The target is a P-II family nitrogen regulator.

Target sequence: MKLIIAIIRPEKLPDVKKALLDADVFRMTASNCIGSGEQKGYLEEYRGVIHEVRLLKKVRLEMAVNDSFVKTTVDAIIQGARTGSIGDGKIFILPLEEAIRIRTGERGVNAIGGASKEASKIQKKKPVEDRSMPGG

Starting nanobody, numbered sequentially like the target: QVQLAESGGGLVQPGGSLRLSCSASGGIFIAYTMGWYRQAPGKQRELVASIFAGKEHATNYADSVKGRFTISRDNVEKRVYLEMNNLKPEDTAVYYCNALKSGVDYWGQGTQVTVSS

The structures and outcomes described here all come from computation, and none is a measurement.

Variant S50Y with G103N, scored against the target: a large loss in predicted affinity. In the starting design, the incumbent for now, S50 of CDR2 hydrogen-bonds to and packs against target Q79, while the backbone of G103 in CDR3 bonds to target D75. The variant cannot be placed reliably. Tyrosine may be too bulky for the serine's site, but either edit could be responsible.

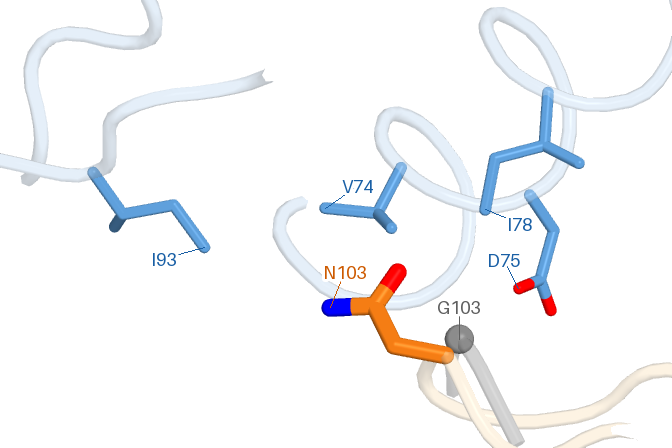
G103N laid onto the earlier design's pose near target V74, D75, I78 and I93, with the old side chain gray, the new one orange and target residues blue. Dashes in these pictures mark polar contacts in a single prediction; the text counts only contacts that most of the models share.

The pairing of S50Q with A58S is worth a look, because it is predicted to impair binding severely. In the incumbent's CDR2, A58 rests against target D22 and bonds through its backbone to target Q79, the partner of S50. Glutamine can still hydrogen-bond but is much longer than serine, so it may overshoot. No dependable pose emerges to test that idea.

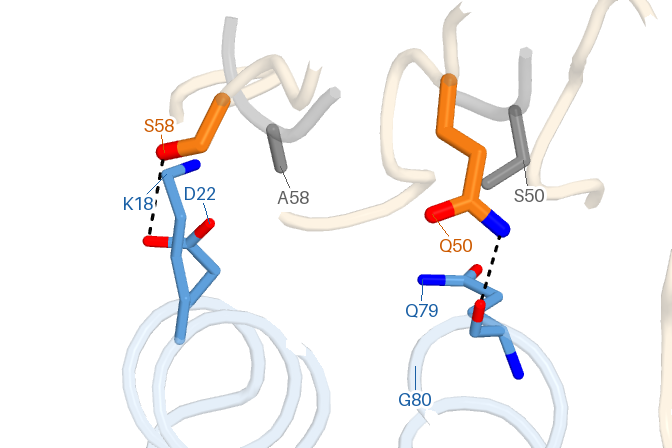
A58S and S50Q with target K18, D22, Q79 and G80.

Variant S50Q with L100H behaves in the model as a badly compromised binder. L100, in CDR3, normally packs against target D75 and I78, and histidine offers that isoleucine a more polar neighbour. Again the complex is uncertain. Two poor variants now share S50Q, which casts suspicion on it without clearing either companion edit.

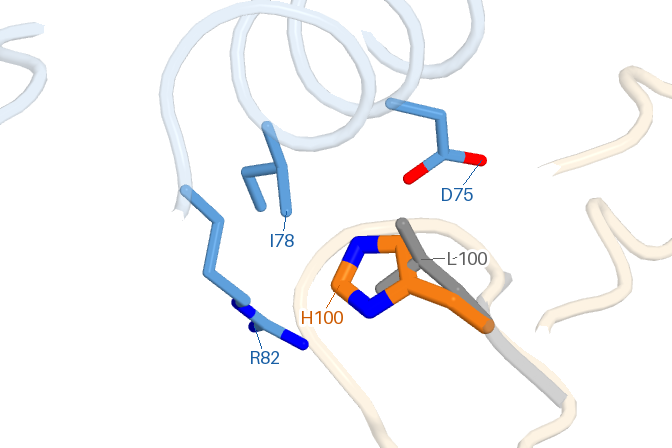
L100H laid onto the earlier design's pose, with target D75, I78 and R82.

With T33V and S50W, the binder is predicted to underperform the incumbent by far. T33 of CDR1 and S50 both lie against target Q79. Valine keeps threonine's shape but drops its hydroxyl, while tryptophan adds a great deal of volume. Crowding around the glutamine is plausible, though the variant's position is too uncertain to show it.

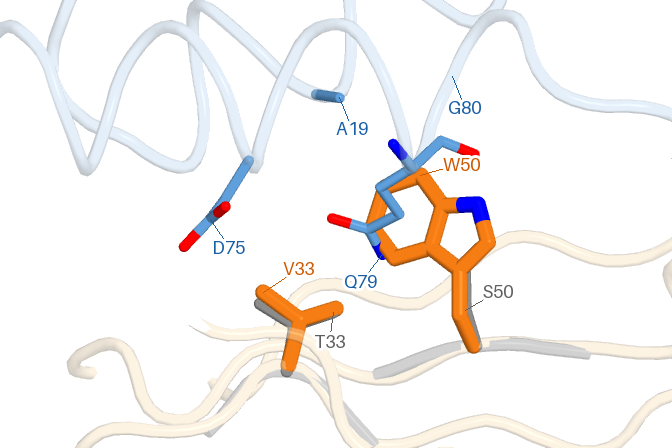
S50W and T33V laid onto the earlier design's pose, with target A19, D75, Q79 and G80.

Variant S50L with S102H, scored against the target: a steep drop in computed affinity. Leucine cannot make the serine's side-chain hydrogen bond to target Q79. In CDR3, S102 touches target K71 and bonds to D75 through its backbone, and histidine puts a ring beside that lysine. The model finds no convincing arrangement, and the two effects cannot be separated.

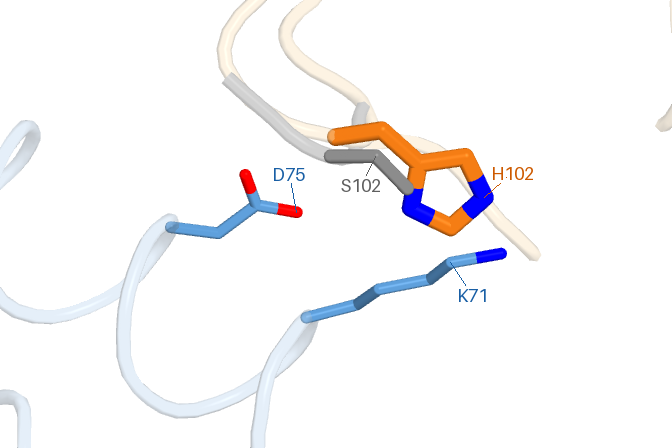
S102H with target K71 and D75.

A58Y with N98E merits a look, because it is expected to weaken binding greatly. N98, in CDR3, only grazes target R82, so a glutamate might in principle form a salt bridge there. Tyrosine, however, needs far more room than A58 occupies against target D22. With no trustworthy pose, neither the bridge nor the crowding can be confirmed.

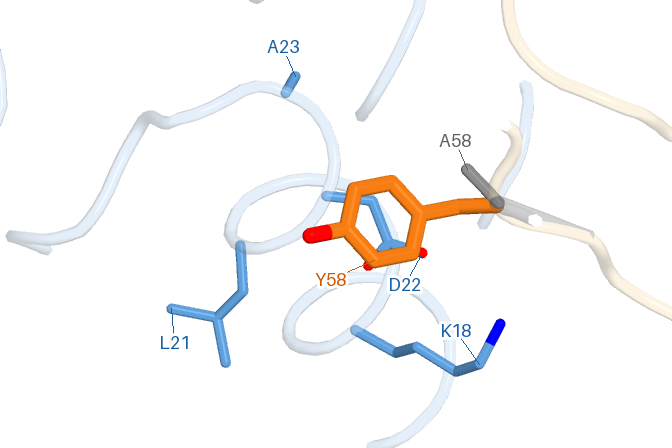
A58Y laid onto the earlier design's pose, with target K18, L21, D22 and A23.

Variant I51G with L100K is modelled as a much poorer binder. I51, in CDR2, hardly meets target Q79, but this position usually helps pack a nanobody's own fold, and glycine could loosen the loop. Lysine at 100 might suit target D75, yet it brings charge to the hydrophobic I78. Both readings are inferences, since the variant does not settle on the target.

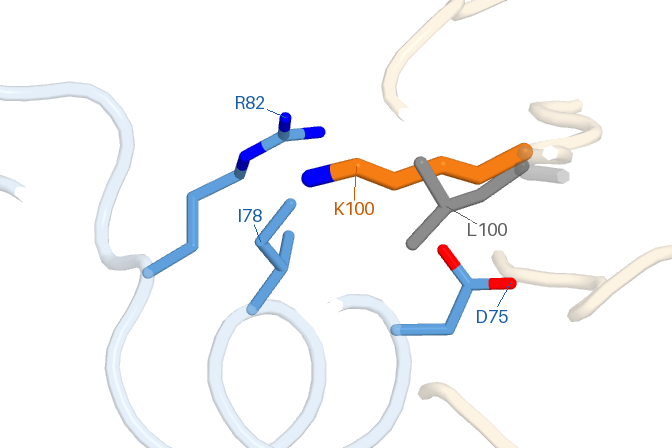
L100K laid onto the earlier design's pose, with target D75, I78 and R82.

Assessed alone, L100F gives a binder predicted to outperform the incumbent. Phenylalanine packs against target D75 and I78 as leucine did, probably offering a broader hydrophobic face. CDR2 also adjusts: the S50 backbone bonds to target Q79, and F52 and the K55 backbone engage target D22. Packing is lost between binder T33 and target Q79, binder Y37 and target R82, and binder F52 and target T72. L100F is carried forward.

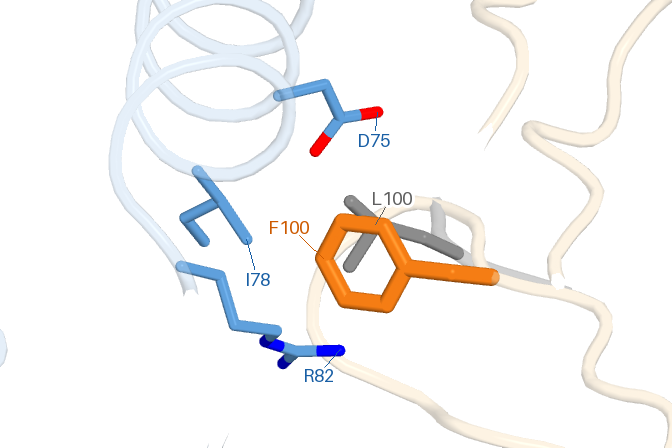
L100F with target D75, I78 and R82.

Variant G54H with A58L, scored against the target: a large loss in predicted affinity. In the new incumbent, A58 fits against target K18 and D22, with backbone bonds to D22 and Q79. Leucine could push that backbone out of reach. G54 just brushes target D22, but replacing a glycine may strain the CDR2 turn. The model yields no reliable complex that would distinguish these causes.

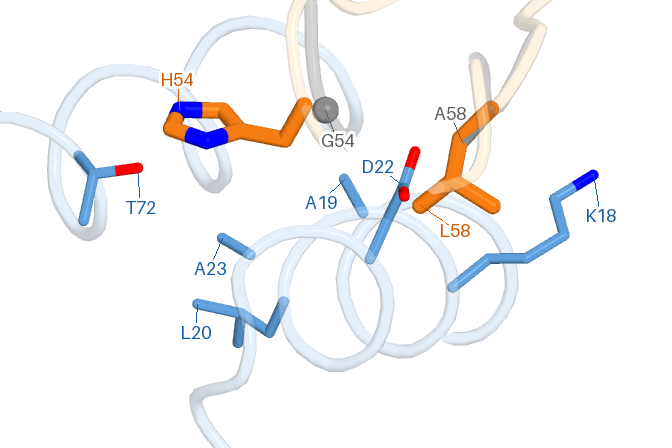
A58L and G54H laid onto the earlier design's pose, with target K18, A19, L20, D22, A23 and T72.

E56A with G103A is worth a look, because it is predicted to improve binding. In CDR2, A56 retains the packing and backbone bond that E56 made with target D22, without holding a negative charge near that aspartate. G103 has become marginal in the incumbent, and A103 restores its backbone bond to target D75, perhaps by stiffening CDR3. Binder F100 gains packing on target Q79, while framework N60 loses a bond to the backbone of target G80. Both edits are kept, and their separate shares are unknown.

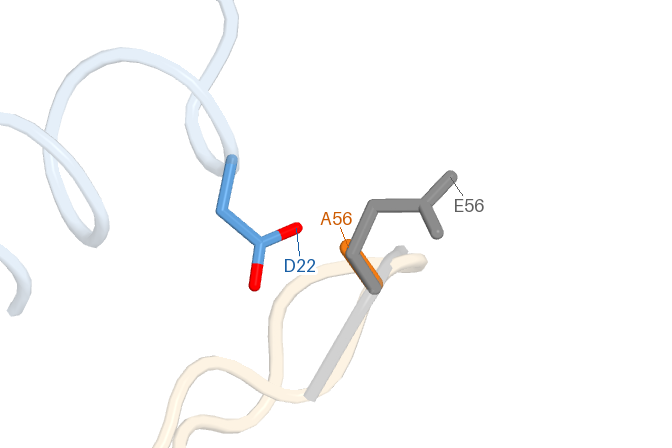
E56A with target D22.

Variant F52W behaves as a weaker binder in the prediction. F52 of CDR2 spans two target helices, touching D22 and A23 on one and D75, A76 and Q79 on the other. Tryptophan reaches the same residues, and binder N60 even regains its bond to target G80. The contacts do not explain the loss, though the larger ring may fit less comfortably. F52 stays.

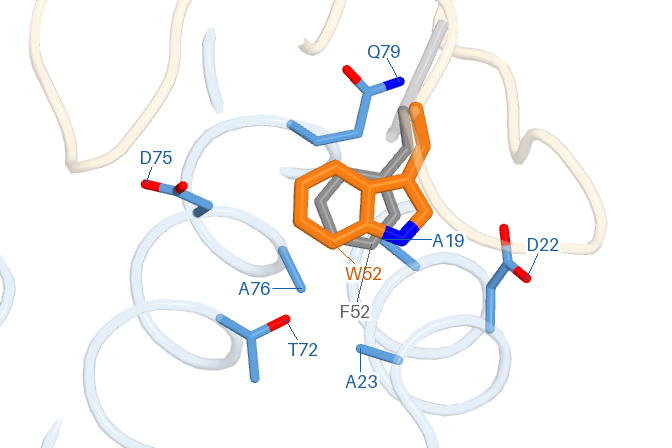
F52W with target A19, D22, A23, T72, D75, A76 and Q79.

Given F52L and A103Q, the binder is expected to perform about like the incumbent. L52 keeps target D22, A76 and Q79, gives up A23 and D75, and picks up A19. Q103 preserves the backbone bond to target D75, adds a side-chain bond to it and packs on V74. Elsewhere, binder T33, S50 and N60 gain contacts around target Q79 and G80, but K55 and A56 lose backbone bonds to target D22, and F100 leaves Q79. Gains and losses may cancel, and neither edit is kept.

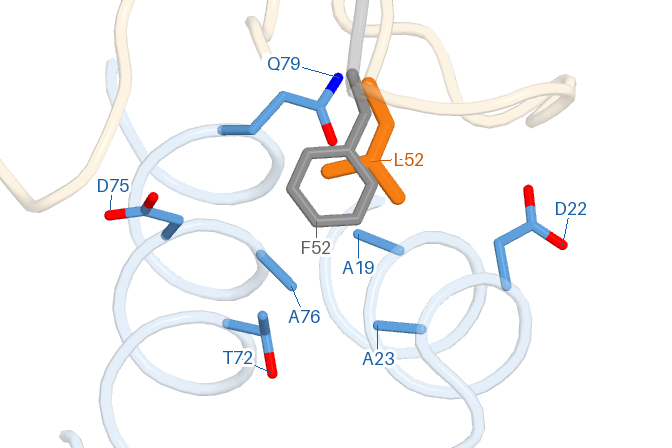
F52L with target A19, D22, A23, T72, D75, A76 and Q79.

Variant N98T with D105E, scored against the target: a sharp fall in modelled affinity. In CDR3, E105 preserves the salt bridge that D105 makes with target R82, while T98 loses even the asparagine's faint contact. The binder shifts, with A56 no longer packing on target D22, nor F100 on D75 and Q79. The longer acid may hold the bridge at the expense of the overall fit, or threonine may disturb the base of the loop.

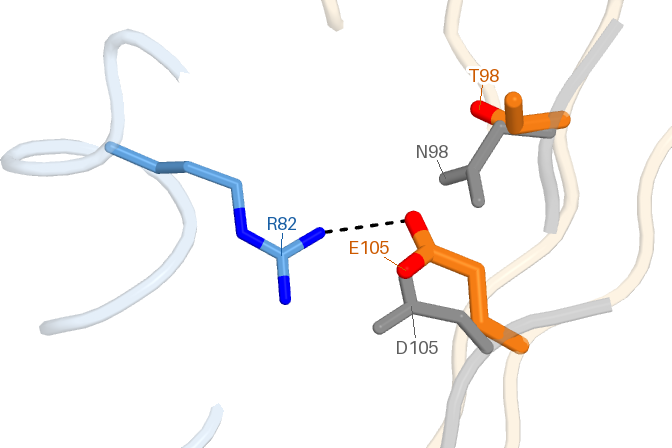
D105E and N98T with target R82.

I51H deserves a look, because it is predicted to impair binding greatly. Isoleucine scarcely reaches target Q79 and histidine makes no lasting contact, so the damage is probably indirect. Neighbouring S50 loses its backbone bond to target Q79, and F52 slips from target A23 and D75 toward A19. New contacts from binder T33 to target Q79 and binder Q44 to target S85 do not compensate. As with I51G, this suggests that isoleucine supports the shape of CDR2.

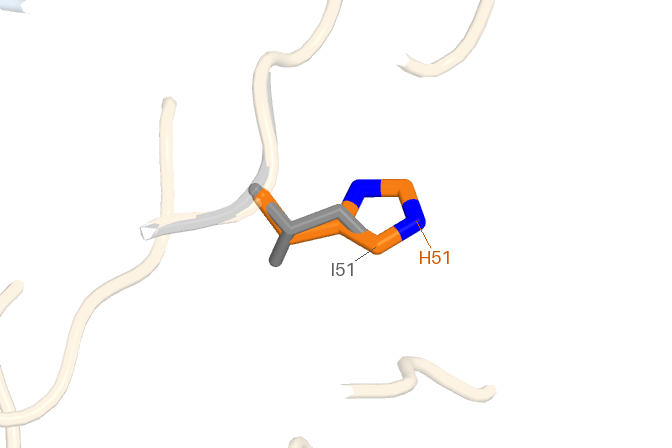
I51H, with the old binder laid onto the new pose and no target residue close enough to draw.

Variant S50G with A58M is computed to be a severely compromised binder. Glycine removes the hydroxyl that bonds to target Q79, and methionine adds length where A58 lies close against target K18 and D22. No credible pose results. Variants that shrink position 50 thus fare as poorly as those that enlarge it, although here the methionine could be the cause.

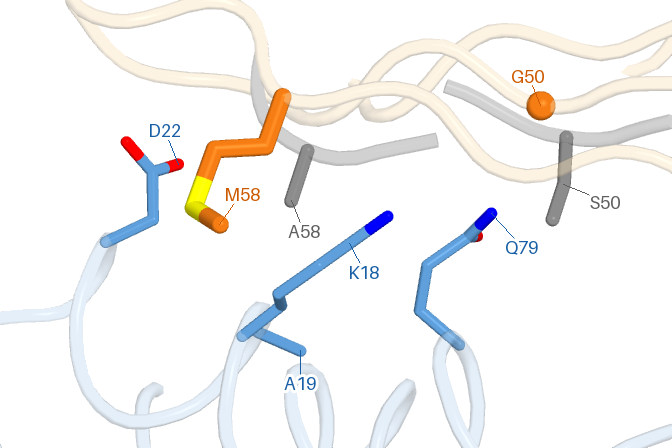
A58M and S50G with target K18, A19, D22 and Q79.

With F100E alone, the binder is predicted to fall far short of the incumbent. The ring that packs on target D75, I78 and Q79 gives way to a carboxylate, and the model can no longer place the binder with any certainty. Lost hydrophobic packing and repulsion from D75 are likely reasons. The earlier histidine and lysine variants also fit a preference for a nonpolar residue here.

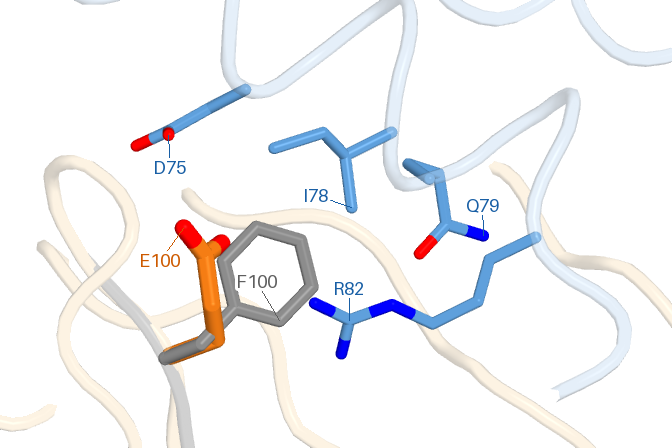
F100E laid onto the earlier design's pose, with target D75, I78, Q79 and R82.

Variant F100L with S102D, scored against the target: a gain in predicted affinity. The restored leucine packs only on target I78. D102 keeps the serine's backbone bond to target D75 and adds packing and a salt bridge with K71, despite lying near the like charge of D75. Binder T33 and Y37 recover their packing on target Q79 and R82, and N60 bonds to target G80 again. Since phenylalanine beat leucine earlier, the salt bridge is the likelier source of the gain, but S102D is not tested alone. Both edits are kept.

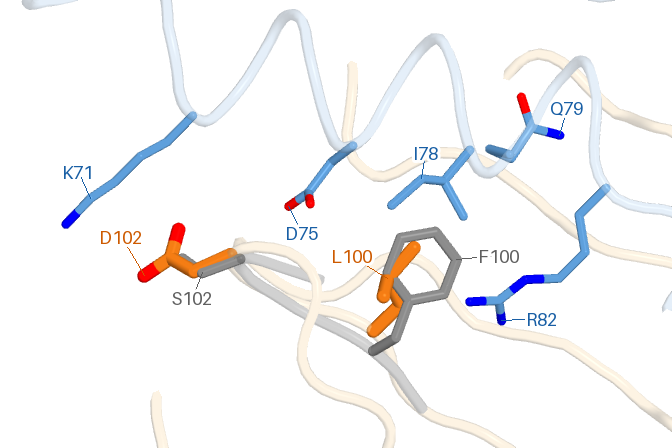
F100L and S102D with target K71, D75, I78, Q79 and R82.

This variant is the best overall, with a confidently modelled interface and predicted binding far better than the starting design's. It differs from the start by E56A, S102D and G103A.

Final sequence: QVQLAESGGGLVQPGGSLRLSCSASGGIFIAYTMGWYRQAPGKQRELVASIFAGKAHATNYADSVKGRFTISRDNVEKRVYLEMNNLKPEDTAVYYCNALKDAVDYWGQGTQVTVSS

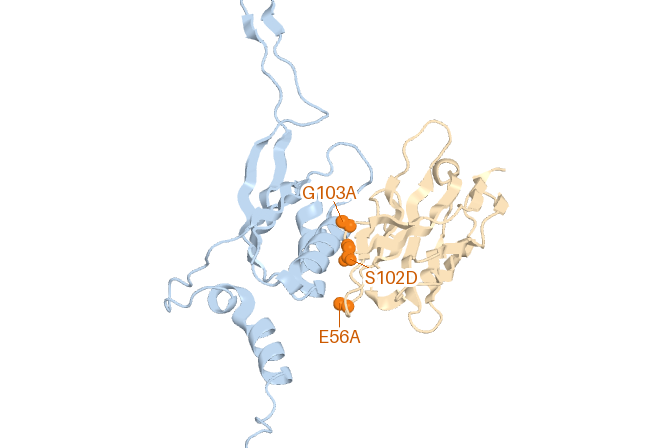
The whole final complex, with the target pale blue, the binder pale orange and the side chains that differ from the start as orange spheres.

The predictions favor a binder that holds a close fit around target Q79 and D22, where much of the bonding comes from the backbone of binder residues 55 to 59. They favor keeping serine at binder position 50 and alanine at 58: every variant changing either fares far worse, though each carries a second edit. Position 51 prefers its isoleucine despite making little contact. Phenylalanine suits 52, where tryptophan is worse and leucine holds level alongside A103Q. Alanine at 56 and 103 helps as a pair, plausibly by removing an acid near target D22 and steadying the bond to target D75.

In CDR3, the predictions favor leucine or phenylalanine at 100 against target I78, aspartate at 102 facing target K71, and the original N98 and D105 beside target R82. The framework also contributes, with Y37 on target R82, L47 on target T83 and N60 near target K12, D15, Q79 and G80, though these positions are never varied. The changes to avoid are added bulk in the tight parts of CDR2, a charged or polar residue at 100, and edits that preserve a salt bridge while displacing the packing around it.